User: The target is an ester cyclase from an unclassified Devosia.

Target sequence: MTDELLKQFYLHYIQAANARDFSAIADLISPDVTINGRSYRRDDVVDSLKSIVQAVPDFTWEVEELFVDDDRIAARLRDTGTPGQTWLGLESTGCRVDFTEFASYRIRDSRFAEMWFLMDYQAIARQLGVLP

Starting nanobody, numbered sequentially: QVQLVESGGGSVQAGGSLRLSCAASGSISGFNLTGWYRQAPGKQRELVAAIFSGDITSYADFVKGRFTISRDNAKNTVYLQMNSLKPEDTAVYYCKAYKNRDGLFIDEAEYWGQGTQVTVSS

Advisor: Every structure and outcome here is a computed prediction, with no lab measurement behind it.

User: If we change the binder's glycine 103 to isoleucine and leucine 104 to proline, does it hold the target any differently?

Advisor: Not really; predicted binding is about the same, so the starting design remains the parent. Ile103 takes over Leu104's contacts with target Ile35 and Tyr40, while Pro104 meets target Leu88, apparently an even trade.

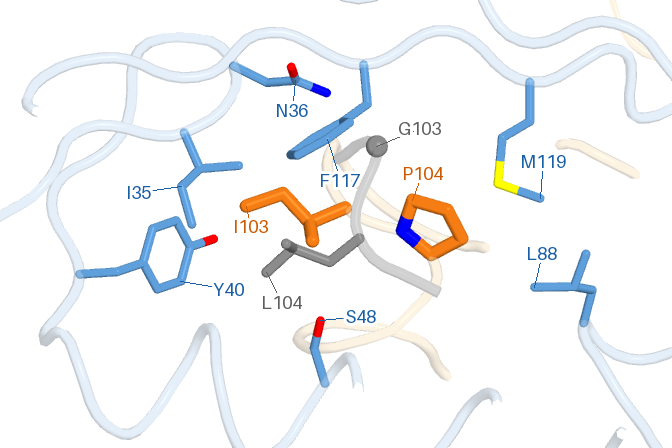
Leucine 104 to proline and glycine 103 to isoleucine, old side chains gray and new orange, with target Ile35, Tyr40 and Leu88 in blue. The close-ups each come from a single predicted structure, whose polar contacts are dashed; the text follows the consensus of the predictions, so the two can differ.

User: Would I regret ordering isoleucine 56 to aspartate with asparagine 100 to leucine?

Advisor: No, predicted binding improves, and this becomes the parent. Asp56 still touches target Leu131 and adds a salt bridge to target Arg126. Asn100 only grazes target Tyr121, whereas Leu100 rests against target Leu88. Either the charge pair or the nonpolar contact could be responsible.

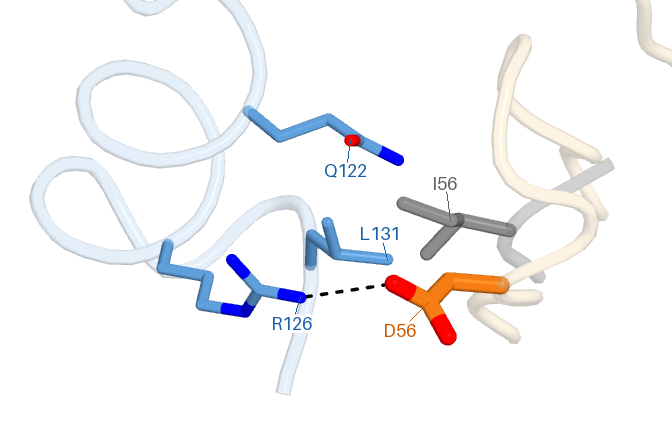
Isoleucine 56 to aspartate, beside target Arg126 and Leu131.

User: Do asparagine 32 to tyrosine, leucine 33 to histidine, phenylalanine 52 to aspartate and arginine 101 to histidine damage the interface?

Advisor: Yes, predicted binding suffers greatly, and no reliable pose emerges. The parent's Phe52 lies against target Tyr121, Ala125 and Leu131. Burying a charge in that nonpolar patch is plausibly costly, though the other changes may contribute.

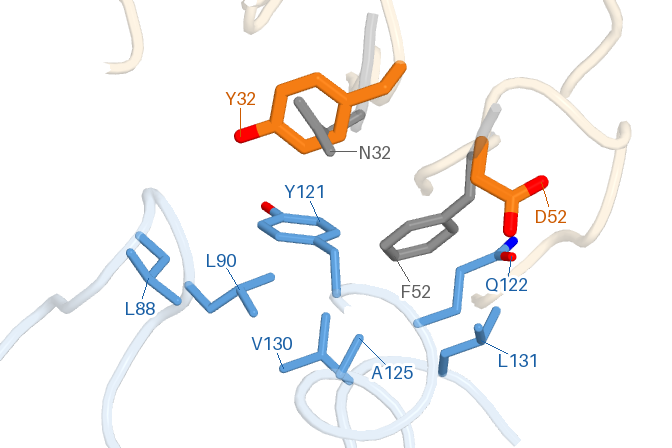
Phenylalanine 52 to aspartate and asparagine 32 to tyrosine, overlaid on the parent's pose near target Tyr121 and Leu131.

User: With asparagine 32 to proline, aspartate 56 to isoleucine, threonine 57 to isoleucine and phenylalanine 105 to asparagine, would binding remain the same?

Advisor: No, it is expected to fall sharply. The variant cannot be placed reliably, so causes are guesses: Ile56 cannot form the salt bridge to target Arg126, and Pro32 may distort CDR1 beside target Tyr121.

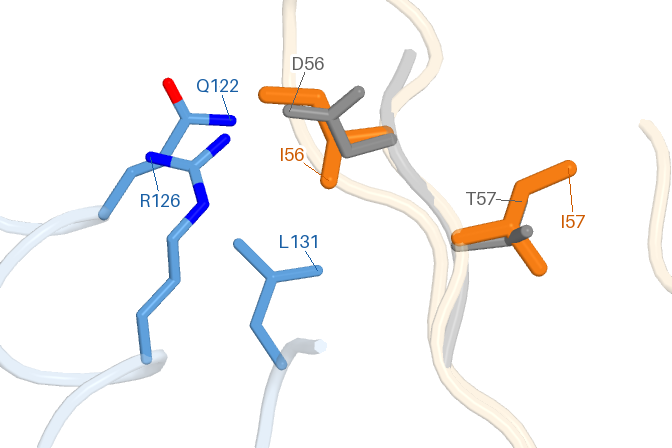
Aspartate 56 and threonine 57 each to isoleucine, overlaid on the parent's pose near target Arg126 and Leu131.

User: Is binding preserved, improved or reduced following asparagine 32 to tyrosine, leucine 33 to serine, aspartate 56 to methionine and serine 58 to leucine?

Advisor: Greatly reduced in the prediction, with no dependable pose. The new side chains cannot reproduce Asp56's salt bridge or Ser58's hydrogen bond to the backbone of target Val130, but the CDR1 changes could matter as much.

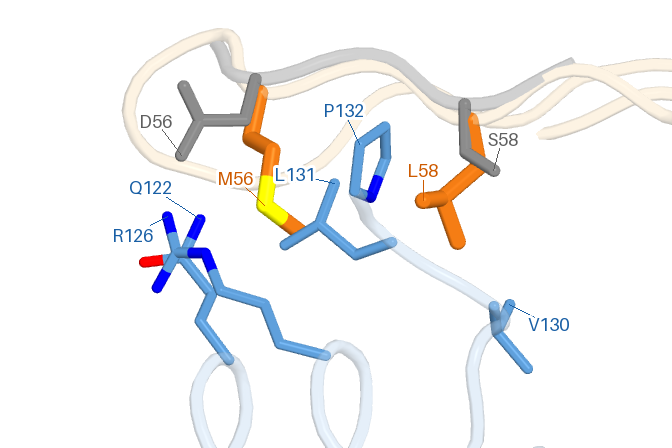
Serine 58 to leucine and aspartate 56 to methionine, overlaid on the parent's pose near target Arg126 and Val130.

User: Would ordering glycine 54 to histidine with glutamate 108 to methionine give me a better binder?

Advisor: No, it is predicted to be worse. His54 turns a faint contact with target Gln122 into a hydrogen bond, while Met108 loses a slight touch on target Leu88. These contacts don't explain the decline.

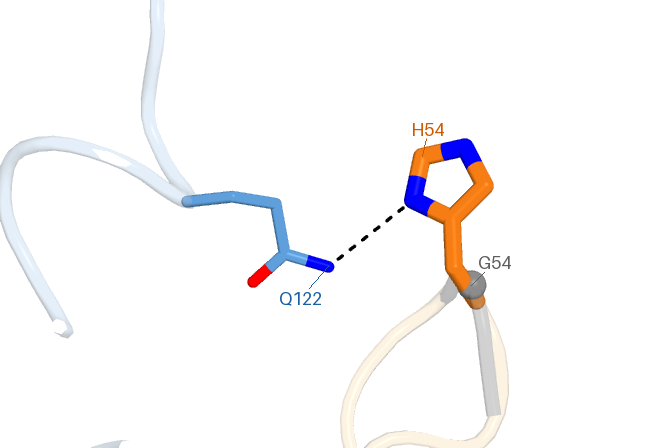
Glycine 54 to histidine, beside target Gln122.

User: If we change leucine 104 and phenylalanine 105 each to glycine, does the hold differ?

Advisor: Not really; the modelled hold is similar, and the parent stays. Packing fades between position 104 and target Phe117 and Met119, and between 105 and target Ser48, Leu49 and Ile52. A new backbone hydrogen bond from binder Gly103 to target Met119 may compensate.

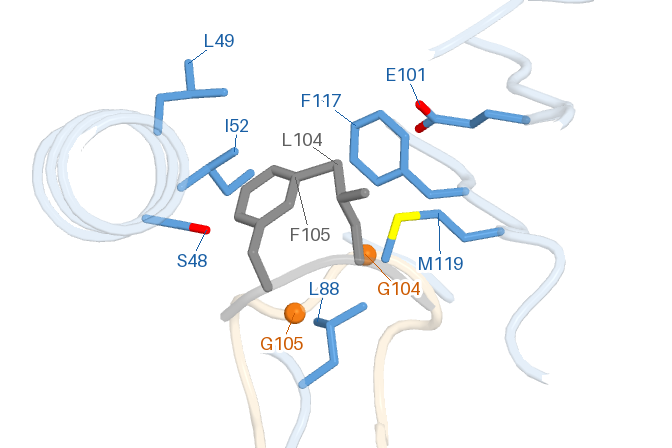
Leucine 104 and phenylalanine 105 each to glycine, near target Ile52, Phe117 and Met119.

User: Would I regret ordering phenylalanine 52 to lysine, aspartate 56 to methionine and phenylalanine 105 to valine?

Advisor: Probably; predicted binding is far worse, and the pose is uncertain. Position 105 has just tolerated glycine, so suspicion falls more on the charge at 52 and the lost salt bridge at 56.

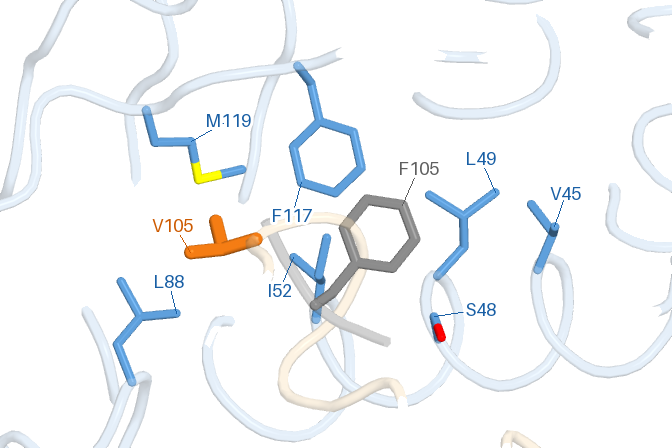
Phenylalanine 105 to valine, overlaid on the parent's pose near target Ser48, Leu49 and Ile52.

User: Do glycine 54 to asparagine, serine 58 to glycine and leucine 100 to methionine damage the interface?

Advisor: No, predicted binding benefits, making this the parent. Met100 lies against target Tyr121 instead of Leu88, Asn54 only brushes target Gln122, and Gly58 gives up serine's hydrogen bond. Binder Phe52 reaches target Val130 and binder Lys96 pairs with target Glu91, perhaps outweighing lost salt bridges to target Arg126 and Arg38.

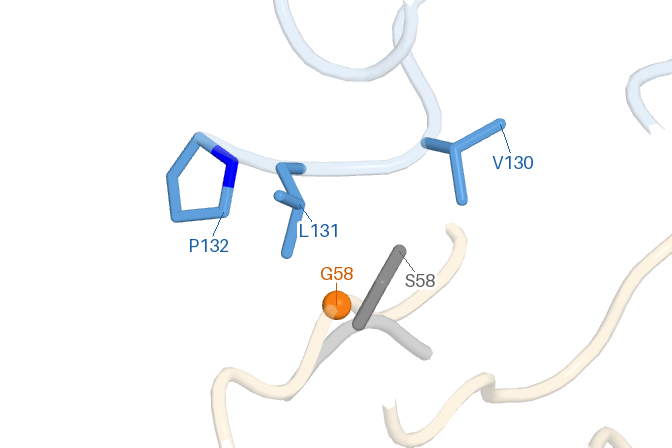
Serine 58 to glycine, beside target Val130, Leu131 and Pro132.

User: If tyrosine 98 to methionine and isoleucine 106 to serine were the only differences, would binding remain the same?

Advisor: No, computed binding drops steeply, leaving no trustworthy pose. In the parent, Tyr98 covers target Leu88 and Gly89, and Ile106 meets target Tyr40 and Ser48. Losing the ring, the nonpolar branch or both may undo that packing.

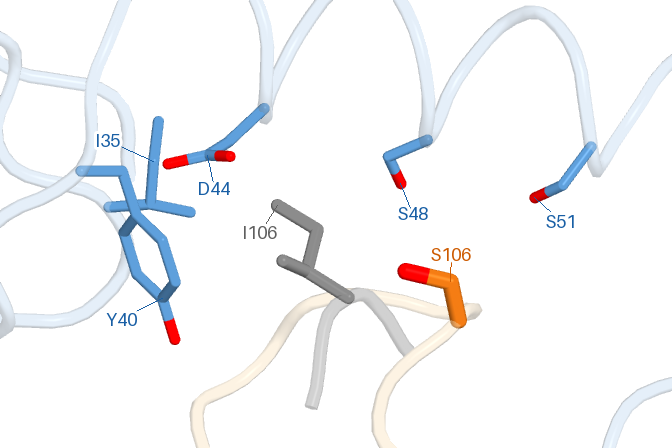
Isoleucine 106 to serine, near target Tyr40 and Ser48.

User: Is binding preserved, improved or reduced following asparagine 54 to glycine, aspartate 56 to isoleucine, methionine 100 to serine and phenylalanine 105 to glycine?

Advisor: Predicted binding is much reduced. Ser100 leaves target Tyr121, Gly105 sheds the packing on target Ile52 and Met119, and Ile56 no longer rests on target Leu131. Several losses together may be too much to absorb.

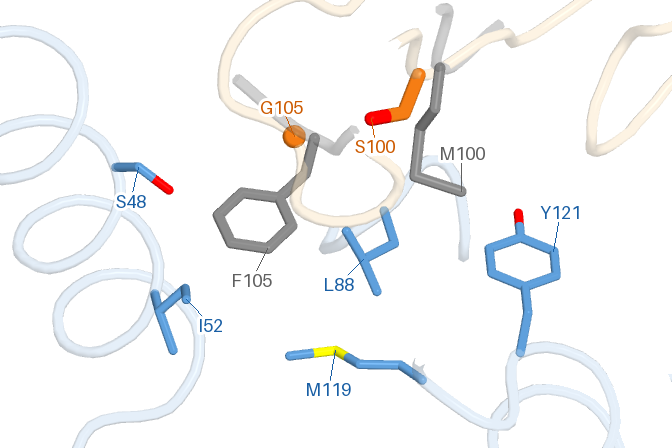
Phenylalanine 105 to glycine and methionine 100 to serine, near target Ile52, Met119 and Tyr121.

User: Would ordering tyrosine 98 to valine with phenylalanine 105 to tryptophan give me a better binder?

Advisor: No, a far worse one is predicted. Val98 touches target Gly89 but loses Leu88, while Trp105 keeps target Ile52, Leu88 and Met119 but loses Ser48. Valine may be too short, or tryptophan too bulky.

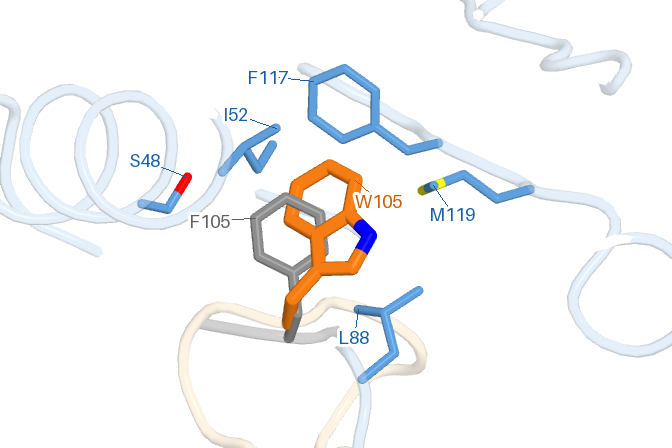
Phenylalanine 105 to tryptophan, among target Ile52, Leu88 and Met119.

User: If we change leucine 33 to phenylalanine and tyrosine 98 to histidine, does the hold differ?

Advisor: Yes, the modelled hold weakens. Phe33 sits more closely on target Gly89 and Leu90, and His98 keeps tyrosine's contacts while hydrogen bonding to the backbone of target Gly89. These gains leave the loss unexplained.

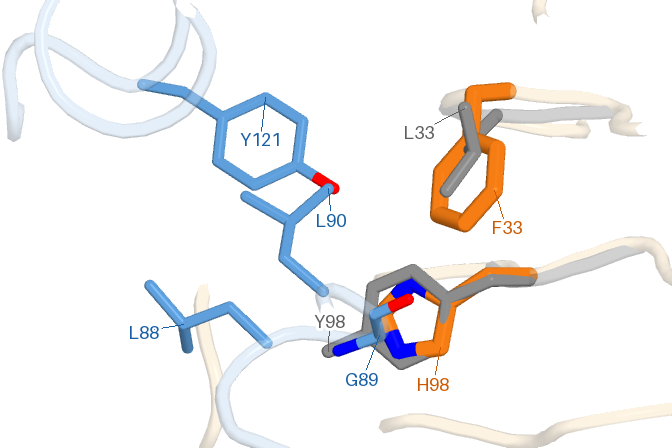
Tyrosine 98 to histidine and leucine 33 to phenylalanine, beside target Leu88, Gly89 and Leu90.

User: Would I regret ordering tyrosine 98 to phenylalanine, methionine 100 to threonine and phenylalanine 105 to serine?

Advisor: Not really; predicted binding is about unchanged, and the parent stays. Phe98 still covers target Leu88 and Gly89, suggesting the hydroxyl is dispensable. Thr100 leaves target Tyr121 and Ser105 gives up the ring's packing, at little apparent net cost.

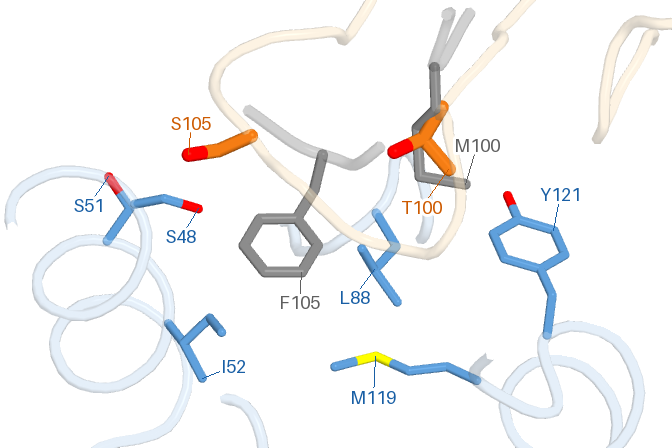
Phenylalanine 105 to serine and methionine 100 to threonine, near target Ser48, Ile52 and Tyr121.

User: Does tyrosine 98 to phenylalanine with leucine 104 to threonine damage the interface?

Advisor: No, binding is expected to benefit, and both carry forward. Phe98 keeps the same partners, Thr104 eases off target Ile35, Asn36 and Tyr40, and binder Ile106 gains target Val45. The smaller threonine may let CDR3 settle differently, though neither change is tested alone.

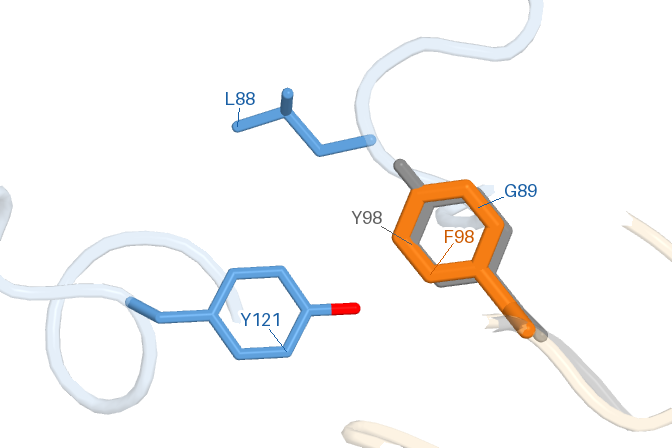
Tyrosine 98 to phenylalanine, beside target Leu88 and Gly89.

User: With glycine 30 to serine, threonine 57 to isoleucine, phenylalanine 98 to tyrosine and lysine 99 to arginine, would binding remain the same?

Advisor: No, predicted binding increases, giving a new parent. Positions 30 and 99 make no lasting target contact, 57 still skims target Leu131 and Pro132, and 98 packs as before. The contacts offer no clear reason for the gain.

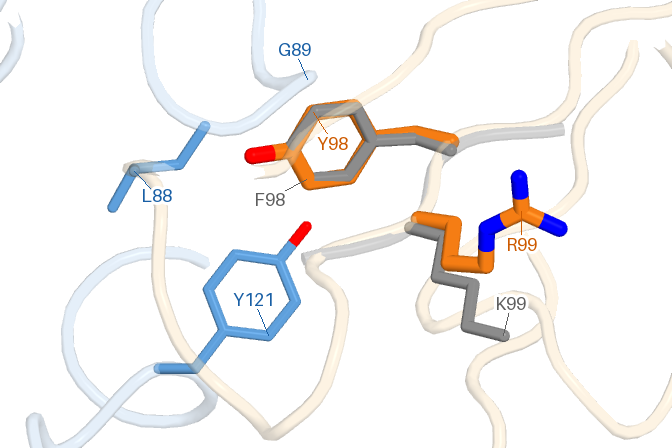
Phenylalanine 98 to tyrosine and lysine 99 to arginine, with target Leu88 and Gly89.

User: Is binding preserved, improved or reduced following leucine 33 to isoleucine, phenylalanine 52 to valine, methionine 100 to leucine and isoleucine 106 to tyrosine?

Advisor: Sharply reduced, by prediction. Val52 misses target Leu90, Ala125 and Val130, which phenylalanine reaches, and Tyr106 loses target Ile35 and Val45. Ile33 gains packing on target Tyr121 as Leu100 loses it. Thinner nonpolar coverage is a plausible cause.

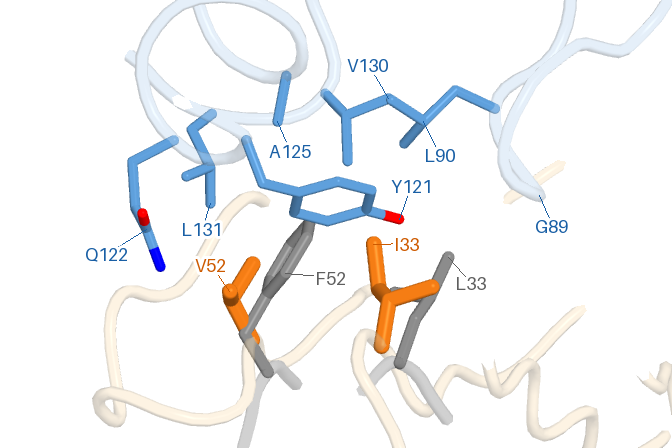
Phenylalanine 52 to valine and leucine 33 to isoleucine, near target Leu90, Tyr121 and Val130.

User: Would ordering asparagine 32 to aspartate with isoleucine 106 to valine give me a better binder?

Advisor: No, an equivalent one is predicted, so the parent stays. Position 32 still only grazes target Tyr121. Val106 keeps target Tyr40 and Ser48 and trades target Ile35 and Val45 for Asp44, so a smaller branched side chain seems adequate.

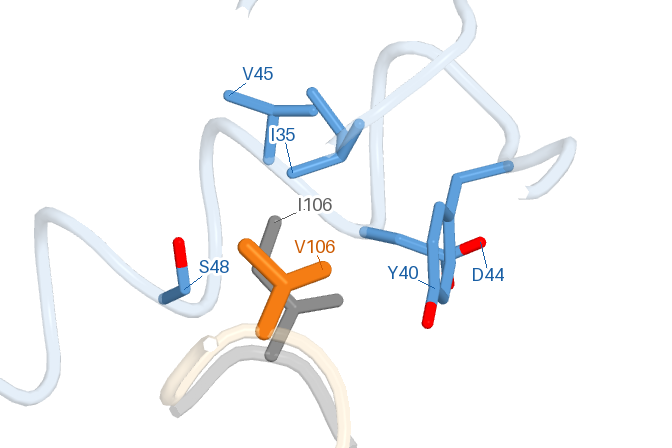
Isoleucine 106 to valine, near target Tyr40, Asp44 and Ser48.

User: Which design is best overall?

Advisor: The parent carrying Ser30, Asn54, Asp56, Ile57, Gly58, Arg99, Met100 and Thr104. It is predicted to bind far better than the start, with a confidently modelled interface.

Final sequence: QVQLVESGGGSVQAGGSLRLSCAASGSISSFNLTGWYRQAPGKQRELVAAIFSNDDIGYADFVKGRFTISRDNAKNTVYLQMNSLKPEDTAVYYCKAYRMRDGTFIDEAEYWGQGTQVTVSS

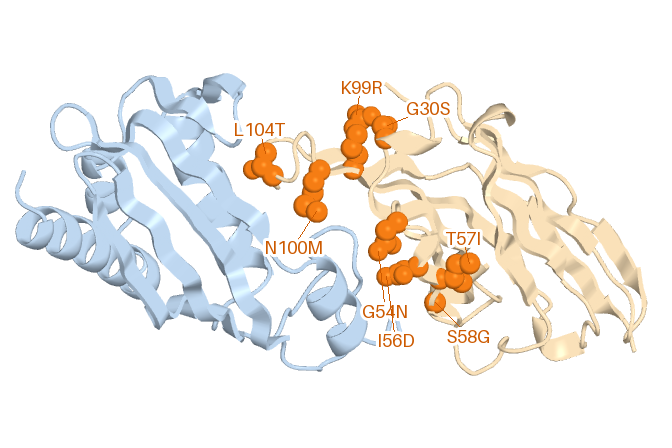
The final complex, target pale blue and binder pale orange, with side chains that differ from the start as orange spheres.

User: What does this target want from a binder?

Advisor: Every trial combines changes, so these lessons are inferences. The predictions favor phenylalanine at binder position 52, spanning target Leu90, Tyr121, Ala125, Val130 and Leu131; tyrosine or phenylalanine at 98, over target Leu88 and Gly89; and isoleucine or valine at 106, against target Tyr40 and Ser48.

Polar contacts surround this packing: binder Tyr37 and Lys96 engage target Glu91, and binder Asp102 pairs with target Arg38, although no trial varies them. Binder positions 100, 104 and 105 accept smaller side chains in some combinations.

The predictions argue against a charged or small side chain at 52, methionine, valine or histidine at 98, and serine or tyrosine at 106. They also favor keeping binder Leu33, since every variant replacing it fares worse.